# A nanobody against a Brassica ubiquitin-like protease domain

The target was a Brassica protein containing a ubiquitin-like protease family domain, and the sequence used may cover only that domain. Its site combined a helical stretch, rich in hydrophobic side chains, with a neighbouring strand and loop.

Target sequence: MKEVQKVYTPMIWADRHWVGLAIDFRAGHVDILDLLPSLYDEEDVQRFLRPILQMLPYLIRYLVKNNSRDLSPFTCQRRTGTYENTRSGDCGPVCAKFMELHLFGDPYPHMSGLTDGMVDKFRQQYAMEAYKTIVLPSYY

Starting nanobody (VHH): QVQLQESGGGLVQAGGSLRLSCAASGNIAGLPLMGWYRQAPGKEREFVAAITLSGNTVYADSVKGRFTISRDNAKNTVYLQMNSLKPEDTAVYYCASILSGYWGQGTQVTVSS

All structures and binding outcomes here were predicted by a model, not measured. Numbering is sequential along each chain and follows no antibody scheme.

At the start, the binder's framework residues Tyr37, Phe47 and Trp103 covered target Pro51, Gln54, Met55 and Tyr58. CDR2 reached toward target Leu59 and Tyr62, while CDR3 met Pro51, Ile52, Ala14 and Asp15. Each trial was built on and compared with the baseline, the best design up to that point.

## CDR2 and its neighbouring loops

In trial 1, T52S left predicted binding about unchanged. Neither threonine nor serine at this CDR2 position made a steady target contact, so the lost methyl group apparently contributed little. Thr52 was retained.

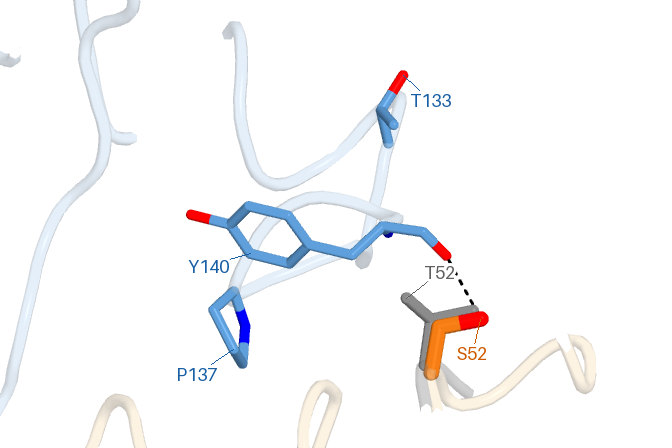
T52S near target Thr133, Pro137 and Tyr140, with the old side chain in gray, the new one in orange and target residues in blue. Throughout, dashed lines are the polar contacts of just the one model drawn; the text counts only contacts that most of the models share.

Trial 2, L33R+T52G+N56Y+V58Y, underperformed badly in silico. Binder Leu33 had rested on target Met55, and Val58 on target Tyr58, Leu59 and Tyr62, while Thr52 and Asn56 had no steady partners. The variant could not be placed reliably. A charge beside the methionine or a bulky ring against the helix might have been responsible, but neither was tested alone.

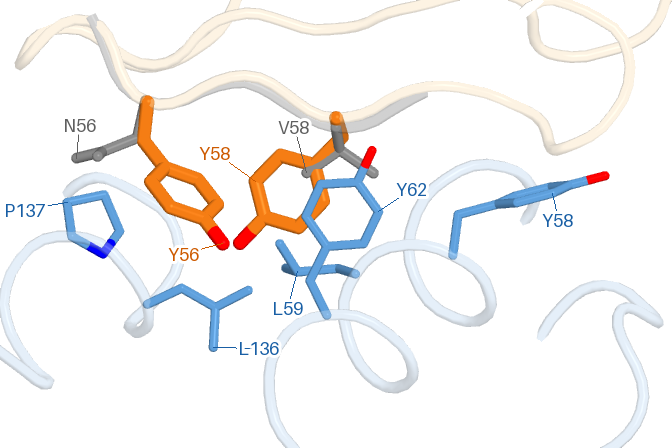
V58Y and N56Y overlaid on the baseline pose, near target Tyr58, Leu59 and Tyr62.

Trial 3 combined A50D+N56H+V58I+G101L, and predicted binding was far weaker. Binder Ala50 had lain against target Met55, and Gly101 in CDR3 had grazed target Met11 and Phe48. No dependable complex emerged to show new contacts. Burying aspartate against methionine was one plausible cost among the four substitutions.

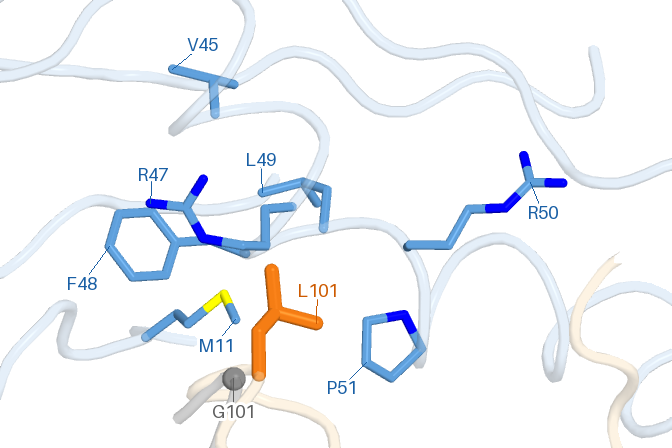
G101L overlaid on the baseline pose, near target Met11, Arg47, Phe48 and Pro51.

Trial 4, P32T+A50Q+N56Y+V58E, was far inferior by the score. Binder Pro32, Ala50 and Val58, which had touched target Tyr131, Met55 and the patch around Leu59 respectively, all became polar or charged. That probably suited these hydrophobic partners poorly, although the placement was too uncertain to tell.

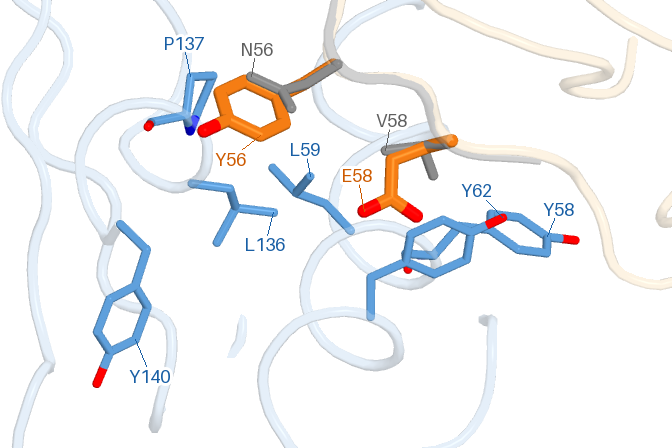
V58E and N56Y overlaid on the baseline pose, near target Tyr58, Leu59 and Tyr62.

With A50S+T52S+G101K in trial 5, predicted binding was much weaker, and the model found no convincing arrangement. Since T52S alone had been neutral, suspicion fell on the hydroxyl introduced beside target Met55 or the lysine beside target Met11 and Phe48. The starting design remained the baseline.

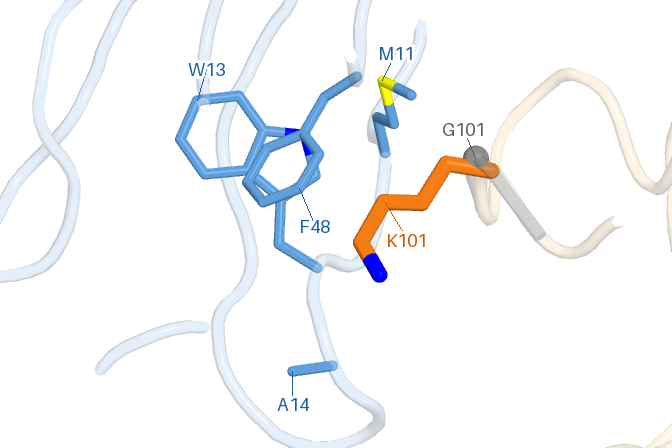
G101K with target Met11, Trp13, Ala14 and Phe48.

## CDR3 and the target strand

Trial 6, G101P, outperformed the baseline in silico. Where glycine had only brushed target Met11 and Phe48, proline packed against both and against Trp13. Its compact ring likely filled a hydrophobic recess between strand and helix, and may also have stiffened CDR3. G101P was carried forward.

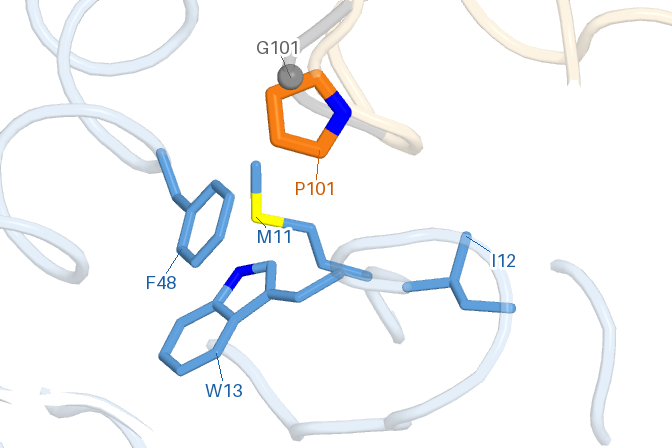
G101P with target Met11, Ile12, Trp13 and Phe48.

Trial 7 changed the same position with P101R and was far inferior by the score. The ring that had met target Met11, Trp13 and Phe48 was gone, and the binder no longer had a reliable placement. A long, charged side chain seemed a poor match for this patch, consistent with the lysine variant in trial 5.

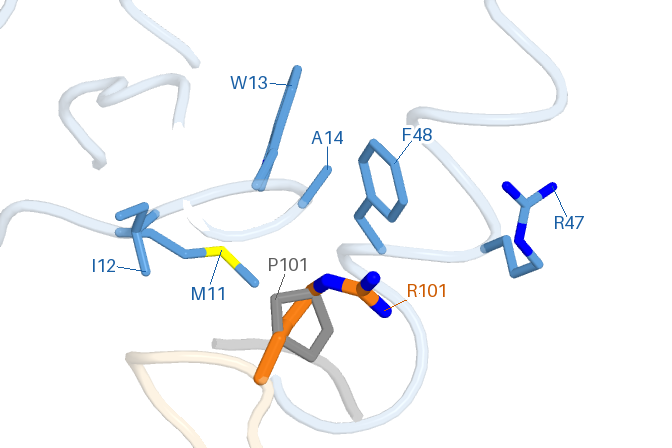
P101R with target Met11, Trp13, Arg47 and Phe48.

In trial 8, P32S+Y59F+L99F+Y102F gave much weaker predicted binding. Binder Leu99 had shared a backbone hydrogen bond with target Ile12, whereas Phe99 lay against Ile52 and Met55. Phe102, lacking the hydroxyl, lost the hydrogen bond to target Asp15. Binder position 59 lost its backbone bond to target Tyr62, and position 32 its contact with Thr133, its partner in this baseline. New contacts elsewhere, including binder Asn56 with target Tyr62, apparently did not compensate, though no single substitution could be blamed.

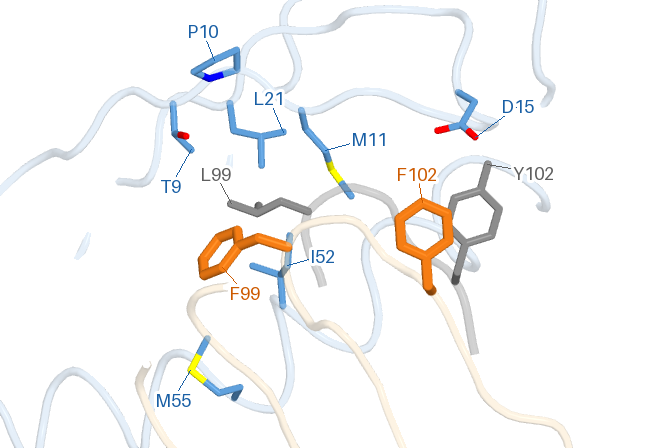
L99F and Y102F with target Met11, Asp15, Ile52 and Met55.

Trial 9, P32N+T57L+L99G, underperformed in silico. Gly99 gave up the backbone bond to target Ile12 and only skimmed Met11. Asn32 lost target Thr133, while Leu57, like the threonine before it, scarcely reached Tyr62. Glycine may have loosened CDR3, but as in trial 8, binder Phe47 and Ala50 also lost packing on target Gln54 and Met55, so the cause remained open.

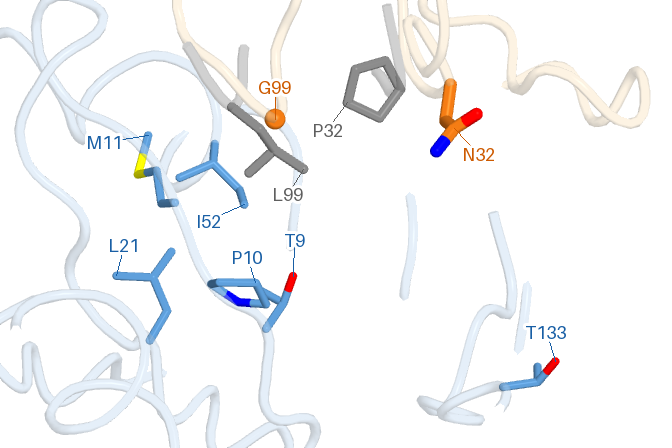
L99G and P32N with target Met11, Ile52 and Thr133.

Trial 10 introduced V58M+I98M+P101W and was inferior by the score. Binder Met58 kept target Leu59 and Tyr62 but lost Tyr58, and Met98 exchanged target Pro51 and Ile52 for Met55. Trp101 lay on target Arg47, Phe48 and Pro51, leaving Met11 and Trp13, perhaps because it was too large for the recess. The baseline still carried only G101P.

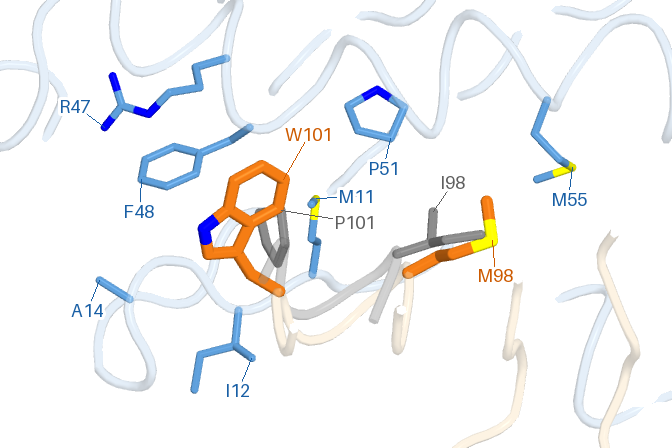
P101W and I98M with target Met11, Arg47, Phe48, Pro51 and Met55.

## The helical face from Pro51 to Tyr62

Trial 11 introduced T52L+N56G+V58L+S100T and was superior by the score. Binder Leu52 reached target Leu59 and Tyr62, where threonine had made no steady contact, and Leu58 added target Met55 to valine's former partners. Gly56 and Thr100 made only glancing contacts, with target Tyr62 and Ile12. Broader hydrophobic coverage by the leucines was the likeliest explanation, although neither was isolated. The gain came despite losses elsewhere, including the salt bridge from binder Glu44 to target Arg50. All four substitutions were kept.

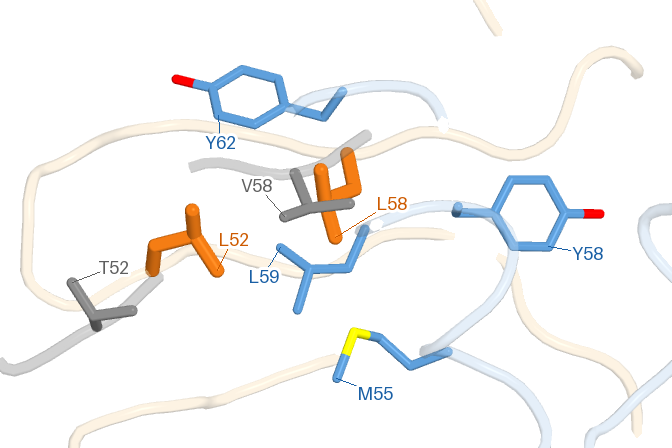
V58L and T52L with target Met55, Tyr58, Leu59 and Tyr62.

Trial 12 altered CDR1 with A29S+P32E+L33P, and predicted binding was stronger. None of the new residues touched the target steadily. Pro33 gave up leucine's contact with target Met55, while binder Ala50 regained its own. The contacts did not really explain the improvement. All three substitutions joined the baseline.

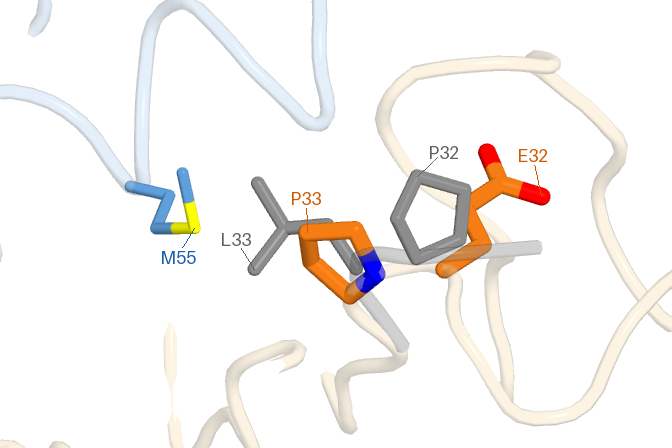
L33P and P32E with target Met55.

In trial 13, I98L underperformed in silico. Both isomers at this CDR3 position contacted target Pro51, Ile52 and Met55. Elsewhere, binder Ala50 lost target Met55 and Trp103 lost Arg47, while Leu99 and Tyr102 gained contacts with target Ile12 and Asp15. Isoleucine's branching near the backbone may have seated the binder better, but the contact changes were mixed. Ile98 stayed.

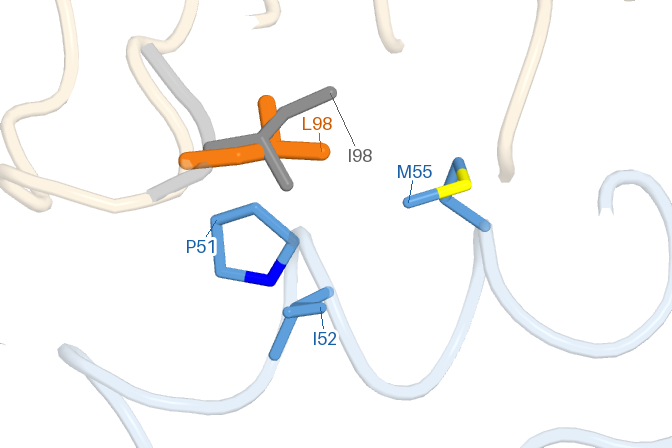
I98L with target Pro51, Ile52 and Met55.

For trial 14, L52P+Y59R+S97G, predicted binding was weaker. Binder Pro52 lost the packing against target Leu59 and Tyr62, and Arg59 lost the backbone hydrogen bond to target Arg61. Gly97, like serine, hardly met target Pro51, and neighbouring Ile98 lost its contact there. Any of these losses could have contributed, and the baseline stood.

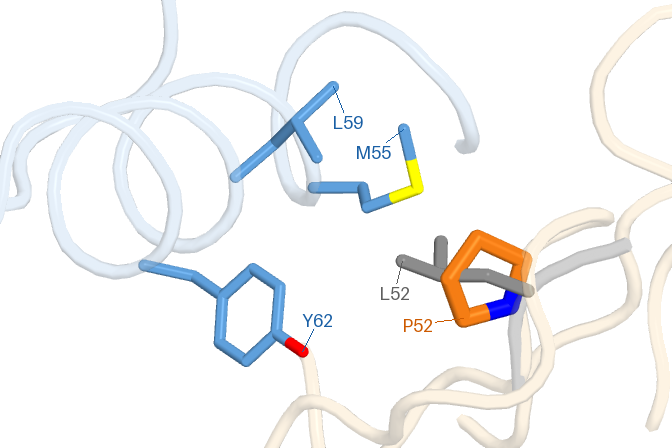
L52P with target Met55, Leu59 and Tyr62.

Trial 15, L52K, was far inferior by the score. Lysine made no steady contact where leucine had covered target Leu59 and Tyr62. The binder shifted, losing hydrogen bonds to target Arg61 and Asp15 and the packing of its Ala96 on target Pro51. This single substitution suggested that hydrophobic contact at binder position 52 helped hold the wider interface in place.

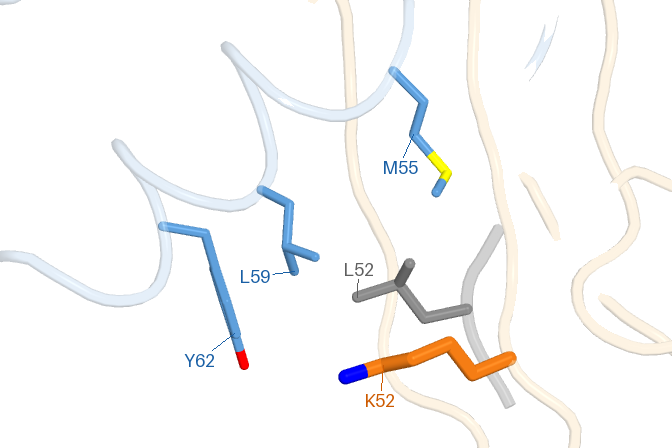
L52K with target Met55, Leu59 and Tyr62.

## The whole interface

The best design came from trial 12 and carried A29S+P32E+L33P+T52L+N56G+V58L+S100T+G101P. It far outperformed the starting nanobody in silico, and its interface was modelled with confidence.

Final sequence: QVQLQESGGGLVQAGGSLRLSCAASGNISGLEPMGWYRQAPGKEREFVAAILLSGGTLYADSVKGRFTISRDNAKNTVYLQMNSLKPEDTAVYYCASILTPYWGQGTQVTVSS

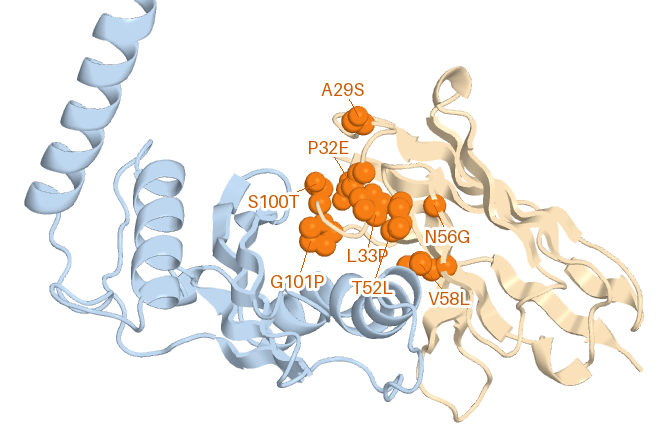
The final complex, with the target in pale blue, the binder in pale orange and side chains that differ from the start as orange spheres.

The predictions favored well-fitted hydrophobic side chains on two patches. On the helical face, binder Leu52 and Leu58 together covered target Met55, Tyr58, Leu59 and Tyr62, with a small Ala50 against Met55 and isoleucine preferred to leucine at binder position 98. Beside the strand, compact Pro101 met target Met11, Trp13 and Phe48.

The binder's aromatic Tyr37, Phe47 and Trp103 supplied the central packing. Polar contacts lined the edges: binder Asn27 and Tyr102 hydrogen-bonded to target Asp15, and in the final model binder Glu44 and Asp61 formed salt bridges with target Arg50 and Arg61.

The predictions most clearly disfavored long, positively charged side chains at binder positions 52 and 101. On the weaker evidence of combined substitutions, they also argued against polar residues at 50, charged or aromatic residues at 58, bulky residues at 101, and replacing the binder's Tyr59 or Leu99.